# Substitutions in a minibinder against bacterial 1-deoxy-D-xylulose-5-phosphate synthase

The target was bacterial 1-deoxy-D-xylulose-5-phosphate synthase, possibly a single domain of it.

Target sequence: MLKYIELKSGQNDQGPAWIARVKLSKSGRTVYFNGKALKRADGKGISANYFDLETGEEYWVSGVKKNAQDRHWAGAGIVWIESGVVAEYLKIIGADKIDECLLKVIADLPETEVEKFRNLENTRLA

Starting binder sequence: GRPASDLTPQEFVYLADGYGEVEPEPEAERIMRELGIEPSPDMPEAIKRVFEELLRNNPEFRAEYERHPKEFDAFMRELEAAQ

The two are predicted to dock like this:
Amino acid sequence: MLKYIELKSGQNDQGPAWIARVKLSKSGRTVYFNGKALKRADGKGISANYFDLETGEEYWVSGVKKNAQDRHWAGAGIVWIESGVVAEYLKIIGADKIDECLLKVIADLPETEVEKFRNLENTRLA
Amino acid sequence: GRPASDLTPQEFVYLADGYGEVEPEPEAERIMRELGIEPSPDMPEAIKRVFEELLRNNPEFRAEYERHPKEFDAFMRELEAAQ
Repeated sequence: MLKYIELKSGQNDQGPAWIARVKLSKSGRTVYFNGKALKRADGKGISANYFDLETGEEYWVSGVKKNAQDRHWAGAGIVWIESGVVAEYLKIIGADKIDECLLKVIADLPETEVEKFRNLENTRLA
Repeated sequence: GRPASDLTPQEFVYLADGYGEVEPEPEAERIMRELGIEPSPDMPEAIKRVFEELLRNNPEFRAEYERHPKEFDAFMRELEAAQ
């Protein structure tokens, strides 16, 4: 599943961000990404909707936008995209090449080992 | 449906972001369903009307807007530019 992921903690909407293939928990409330488990938070704030189960760092996770304006809220900065999803992303946005002003292609991130997080998921509340 | 004036700030951002997303977050789909709003070419205008309703009729949303007015205004400008 293709997602947009942005680190929000301490970043003033300028944090590292990715377009990447992720795995979801059976409930869909946990996103496994880049060695992390991000759990959906039922908060009222606009800055984040997920948090890292190990560090508590806050993230924004969303679907990829068809208009290629993926930055959350009023943020800015280069978004990293896994090389293995570039063709799929270009099809979504209707483009023939990556806009290097917006995106930097990176090597695919390692798959996240889901079993690592089983106990943390059972003890954390959103 | 749920009245638009009842949305939290996070729910409003889910609605506005979810409109243009492939496979939106479940919360965005839930909010669109609860409001009776379907994806369409006029969805950004519908979202603008929800924003104005929230400012008019939701004191908690208005307080959050007043805490971040430039960010909200920039967000709404990007939404309108996406049309």

All structures and outcomes described here are computed predictions, and none was verified by measurement.

(1) Y14T, compared with the starting design, was predicted to preserve affinity. In binder helix 1, Y14 lay against target N49 and hydrogen-bonded to it, whereas the shorter threonine made no lasting contact. That interaction therefore appeared dispensable. The starting design remained the best design so far.

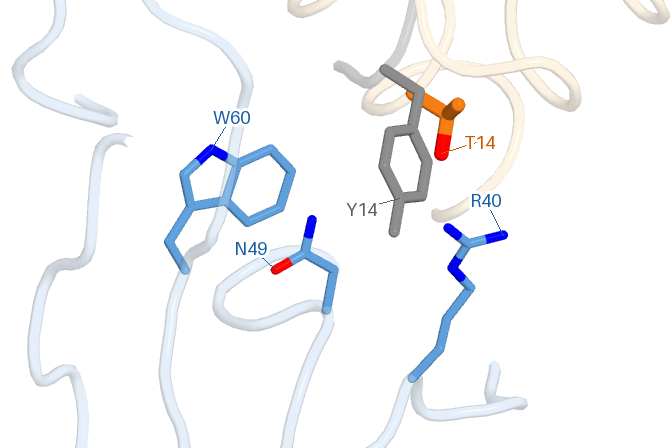
Y14T is shown with the old side chain in gray, the new one in orange, and target R40, N49 and W60 in blue. In every panel, a dashed line is a polar contact in that particular model; the description keeps to bonds found in a majority of the models.

(2) In the modelled complex, the Y14S variant bound about as favorably as the starting design. Serine also gave up target N49 and only grazed target W60, again suggesting that the aromatic ring contributed little. Y14 was retained.

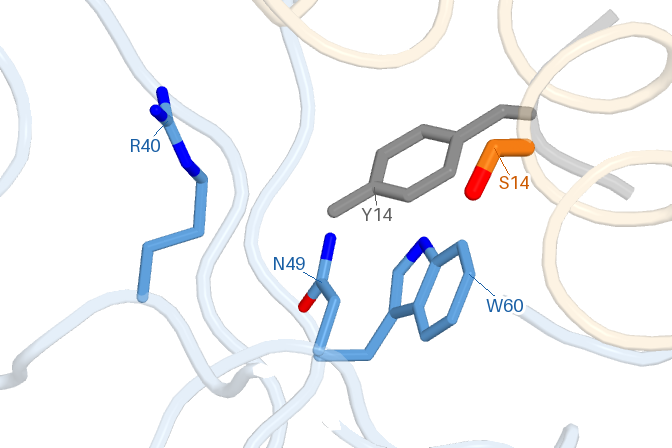
Y14S is shown with target R40, N49 and W60.

(3) G20P was expected to leave the strength of the complex essentially unchanged. Proline kept this loop position's backbone hydrogen bond with target K66 and added contact with target K65 and N67, while binder P26 settled against target R40. The extra contacts brought no evident benefit, and G20 stayed.

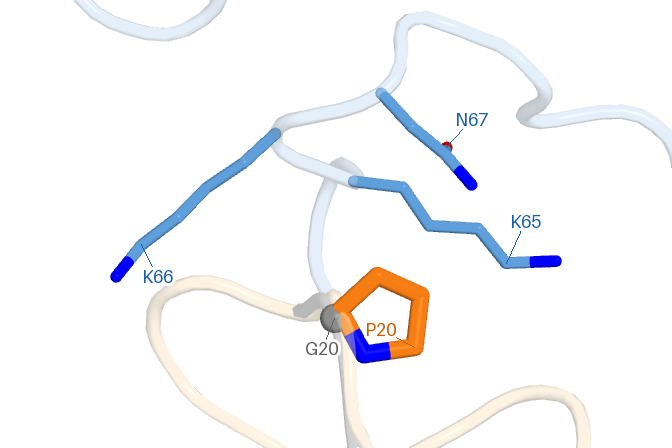
G20P is shown with target K65, K66 and N67.

(4) Of the starting design and the E71M variant, neither was predicted to be the better binder. In helix 5, E71 rested on target W73 and A74. Methionine kept W73 and exchanged A74 for target I46, apparently an even trade of nonpolar contacts, and was not adopted.

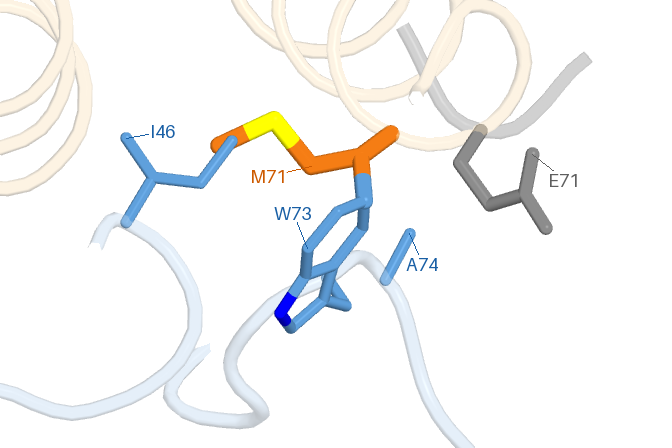
E71M is shown with target I46, W73 and A74.

(5) Computed affinity following E27D was about the same. E27, in helix 2, formed a salt bridge with target R40, which aspartate, one methylene shorter, scarcely reached. Binder E25 also stopped packing against target Y50. The salt bridge seemed to matter little, and the substitution was set aside.

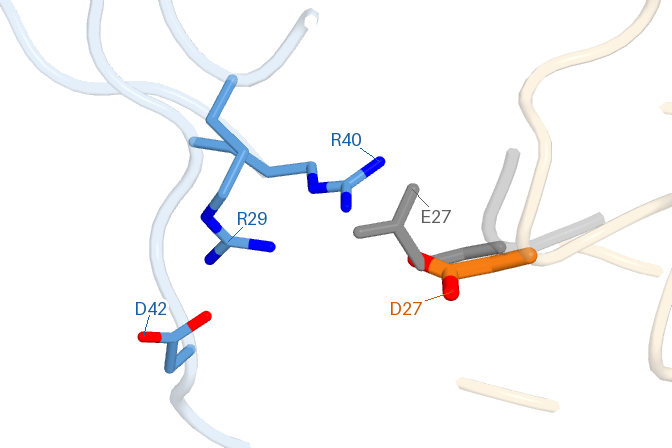
E27D is shown with target R29, R40 and D42.

(6) E71S was predicted to maintain the affinity of the starting design. Serine lost target A74 but still touched target W73, suggesting that this helix 5 position needed neither a long side chain nor a negative charge. E71 was kept.

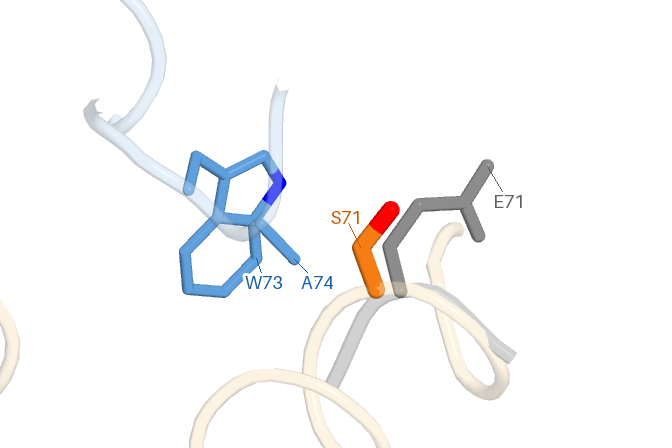
E71S is shown with target W73 and A74.

(7) The E25Q variant bound as well as the starting design in the model. The loop glutamate formed a salt bridge with target K3, hydrogen-bonded to target Y50, and lay against Y50, V61 and S62. Neutral glutamine kept the S62 contact and hydrogen-bonded to the V61 backbone, while the backbone of binder D17 gained a bond to target K65. These bonds may have offset the losses. E25 stayed.

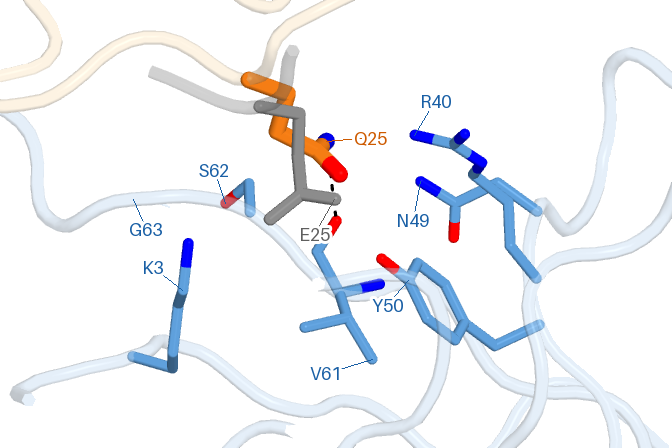
E25Q is shown with target residues including K3, Y50, V61 and S62.

(8) V13T was expected to neither strengthen nor weaken the complex. In helix 1, V13 sat against the hydrophobic target residues I46, W60 and W73. Threonine, similarly branched but more polar, held I46 and W60 and lost W73. Its similar shape may have sufficed, but it was not carried forward.

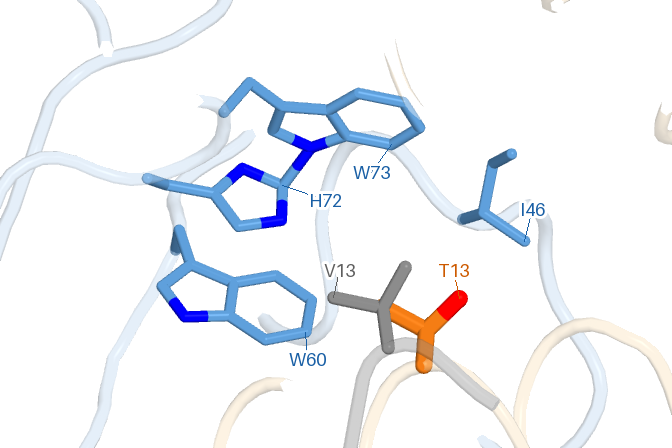
V13T is shown with target I46, W60, H72 and W73.

(9) Between the starting design and the F72I variant, the prediction favored neither. F72, in helix 5, touched both target I46 and W73, whereas isoleucine reached only W73. A smaller hydrophobic side chain thus appeared adequate. F72 was retained.

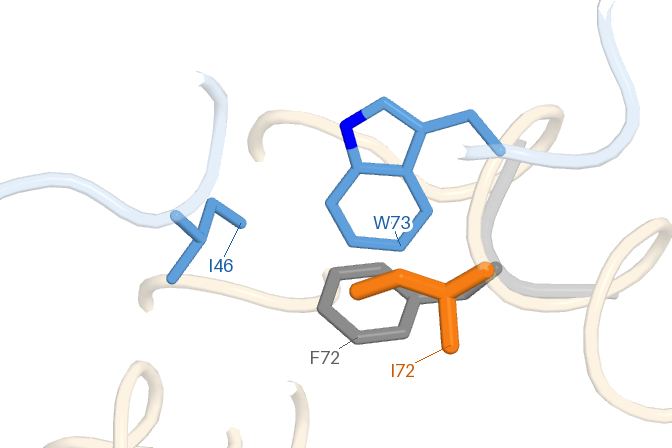
F72I is shown with target I46 and W73.

(10) Predicted affinity after E71L was essentially unchanged. Leucine contacted target W73 but not target A74, and binder E21 gained contact with target K65. As with methionine, added hydrophobicity offered no apparent advantage, and the starting design remained the best design so far.

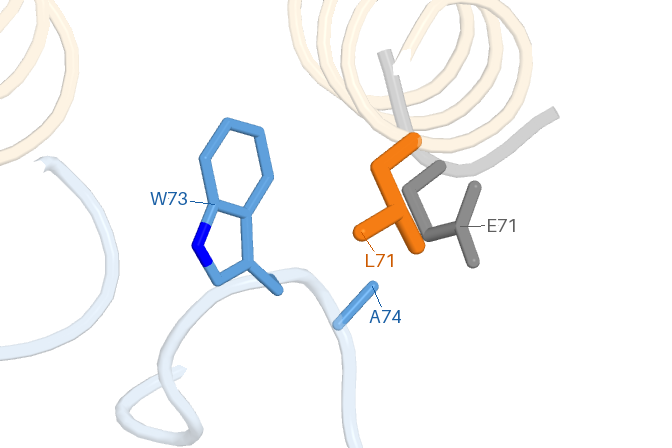
E71L is shown with target W73 and A74.

(11) F75Y, compared with the starting design, was predicted to enhance affinity. Both rings lay against target W73 from helix 5, but with tyrosine present, nearby binder E78 formed a salt bridge with target K65. The added hydroxyl may have suited the polar surroundings of W73 or shifted the helix slightly. F75Y was carried forward.

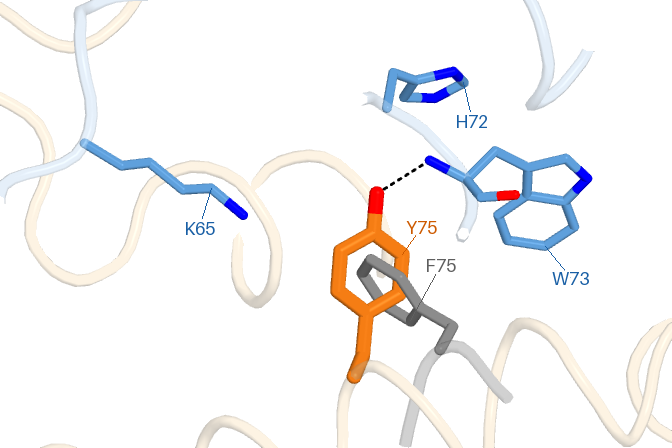
F75Y is shown with target K65, H72 and W73.

(12) In the modelled complex, the variant adding E78R bound more favorably than the best design so far. E78, in helix 5, had paired with target K65 and hydrogen-bonded to target N67. Arginine instead bonded to the backbone of target R71 and W73. Its long side chain ends in several hydrogen-bond donors, which probably suited the carbonyls of this target loop. F75Y/E78R became the best design so far.

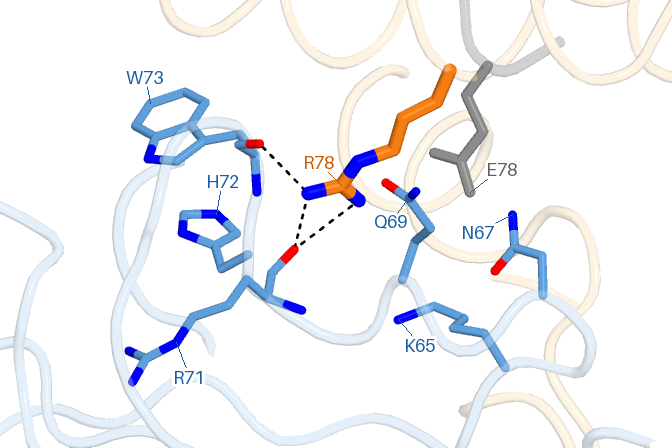
E78R is shown with target residues including K65, N67, R71 and W73.

(13) E21H was expected to weaken the complex greatly. Loop residue E21 lay along target S62, G63 and K65 and hydrogen-bonded to the G63 backbone. Histidine touched target G63, V64 and K65 without that bond. Binder E25 picked up a bond to G63 but lost its hold on target Y50 and V61, suggesting that the bulky ring displaced the loop. Removing a negative charge near K65 may also have hurt. E21 was kept.

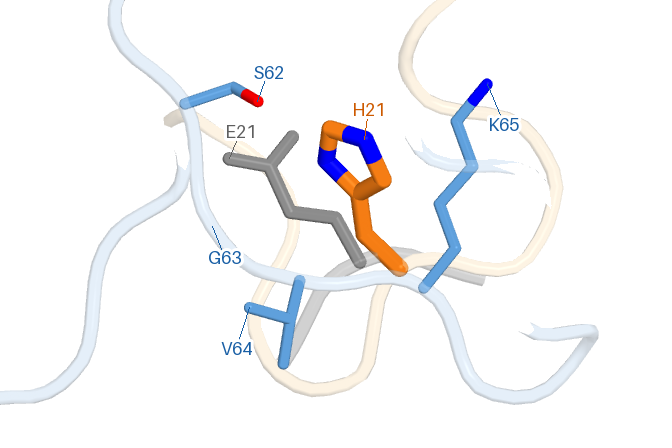
E21H is shown with target S62, G63, V64 and K65.

(14) Of the best design so far and its Q10M variant, the former was the better predicted binder. In helix 1, Q10 hydrogen-bonded to the backbone of target G43 and G45. Methionine, which cannot donate such bonds, lay against target G45, I46 and W60. Nonpolar contact apparently did not repay the loss, and the substitution was dropped.

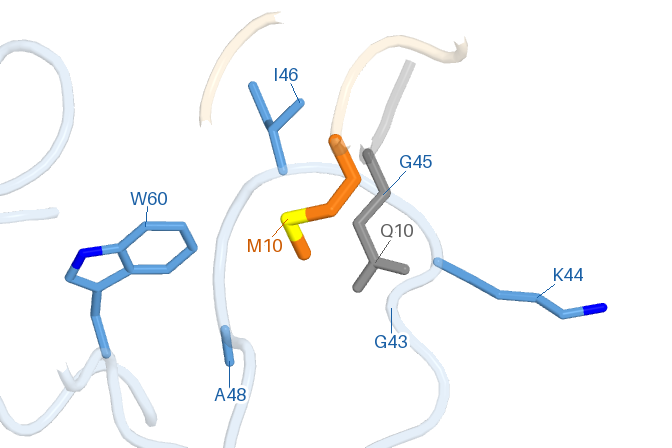
Q10M is shown with target residues including G43, G45, I46 and W60.

(15) Computed affinity following G18A was much higher. Neither glycine nor alanine at this helix 1 position made persistent contact with the target, and the only new feature placed binder R78 near the like-charged target K65. The contacts therefore did not explain the gain. Alanine favors helices more than glycine does and may have stabilized the bound shape. G18A joined F75Y/E78R in the best design so far.

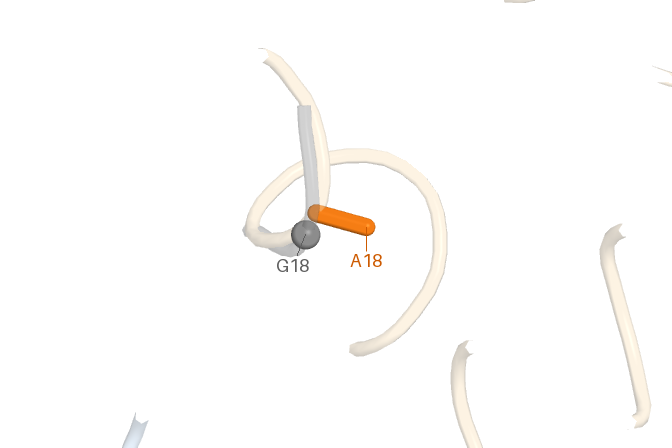
G18A is shown with no target residue close enough to be drawn.

(16) F72Y, compared with the best design so far, was predicted to reduce affinity sharply. Tyrosine kept target W73 but lost target I46, as did binder E64. Binder E25 and P26 also drew away from target S62 and R40, respectively, although binder Q10 gained a bond to the backbone of target A48. Because isoleucine had lost I46 harmlessly in the starting design, the likelier cause was a hydroxyl intruding on a hydrophobic site. F72 stayed.

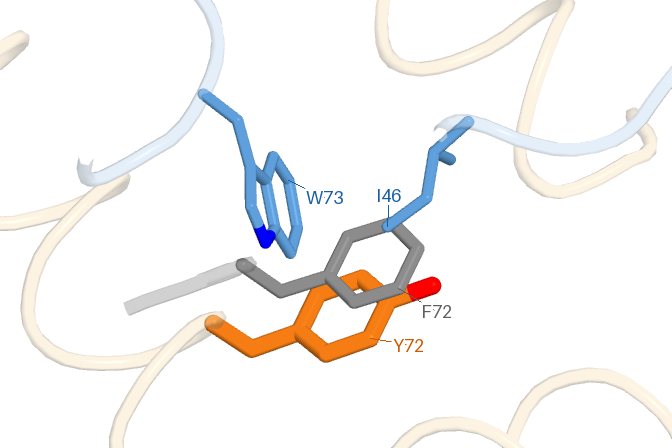
F72Y is shown with target I46 and W73.

(17) In the model, the E71Y variant bound less favorably than the best design so far. Tyrosine replaced a like-charge approach to target D13 with a hydrogen bond, keeping target W73 but losing target A74. Binder V13, E21 and E25 lost contact with target W73, S62 and V61, respectively. Since methionine, serine and leucine had been tolerated earlier, the large rigid ring may have shifted the binder. E71 was retained.

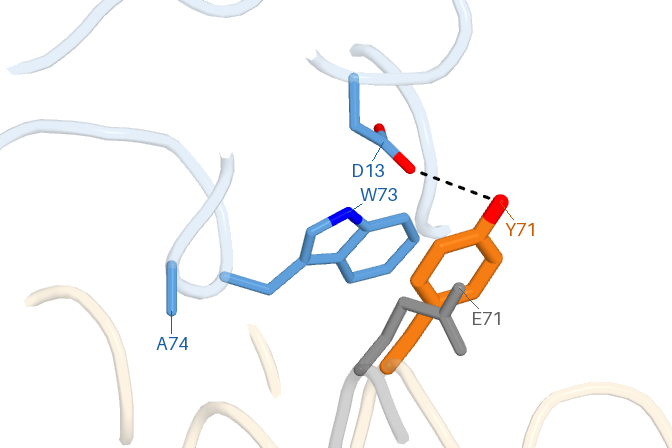
E71Y is shown with target D13, W73 and A74.

(18) G20D was expected to weaken the complex considerably. Aspartate preserved the backbone bond with target K66, touched K66 and N67, and bonded to the N67 backbone. Elsewhere, binder E25 and P26 lost target S62 and R40, and binder R78 moved away from target K65. Proline had been tolerated earlier, so the cost may have come from partly burying a charge rather than from losing glycine. G20D was discarded.

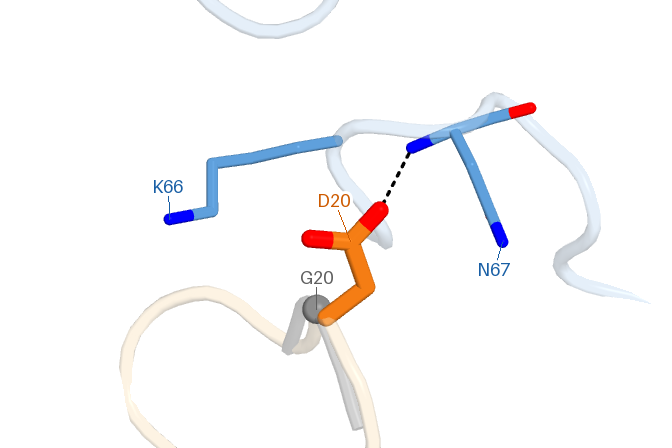
G20D is shown with target K66 and N67.

The best design overall was G18A/F75Y/E78R, which had a confidently modelled interface and was predicted to bind far better than the starting design.

Final binder sequence: GRPASDLTPQEFVYLADAYGEVEPEPEAERIMRELGIEPSPDMPEAIKRVFEELLRNNPEFRAEYERHPKEFDAYMRRLEAAQ

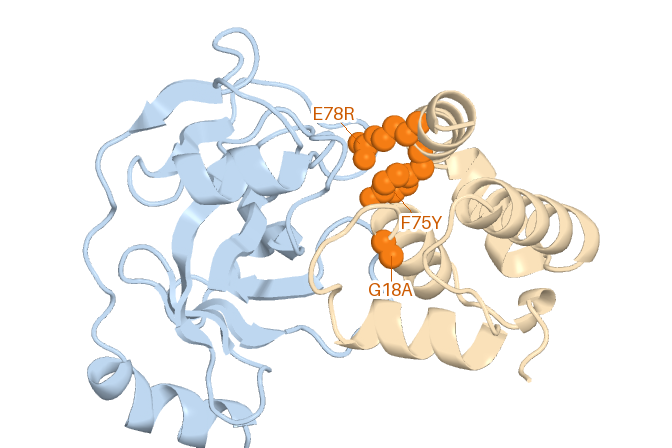
The final complex is shown with the target in pale blue, the binder in pale orange, and the G18A/F75Y/E78R side chains as orange spheres.

The predictions favored a binder that covered target I46, W60 and W73 with nonpolar groups and hydrogen-bonded to the backbone of the surrounding target loops. Binder V13, F72 and Y75 supplied much of that cover. In the final model, Y75 also bonded to the backbone of target W73, R78 to that of target Q69, R71 and W73, and Q10 to that of target G45. This pointed to a hydroxyl-bearing ring at position 75, a long donor at 78 and a polar amide at 10.

The binder loop was held by backbone bonds from G20 and V22 to target K66 and V64, with glutamate favored over histidine at position 21. Away from direct contact, helix-forming alanine was strongly preferred to glycine at 18. Positions 13, 14, 25 and 27 accepted the substitutions tried without benefit.

The predictions disfavored a hydroxyl on the ring at binder position 72, tyrosine at 71, aspartate at 20, and substitutions at 10 or 21 that gave up hydrogen bonds to the target backbone.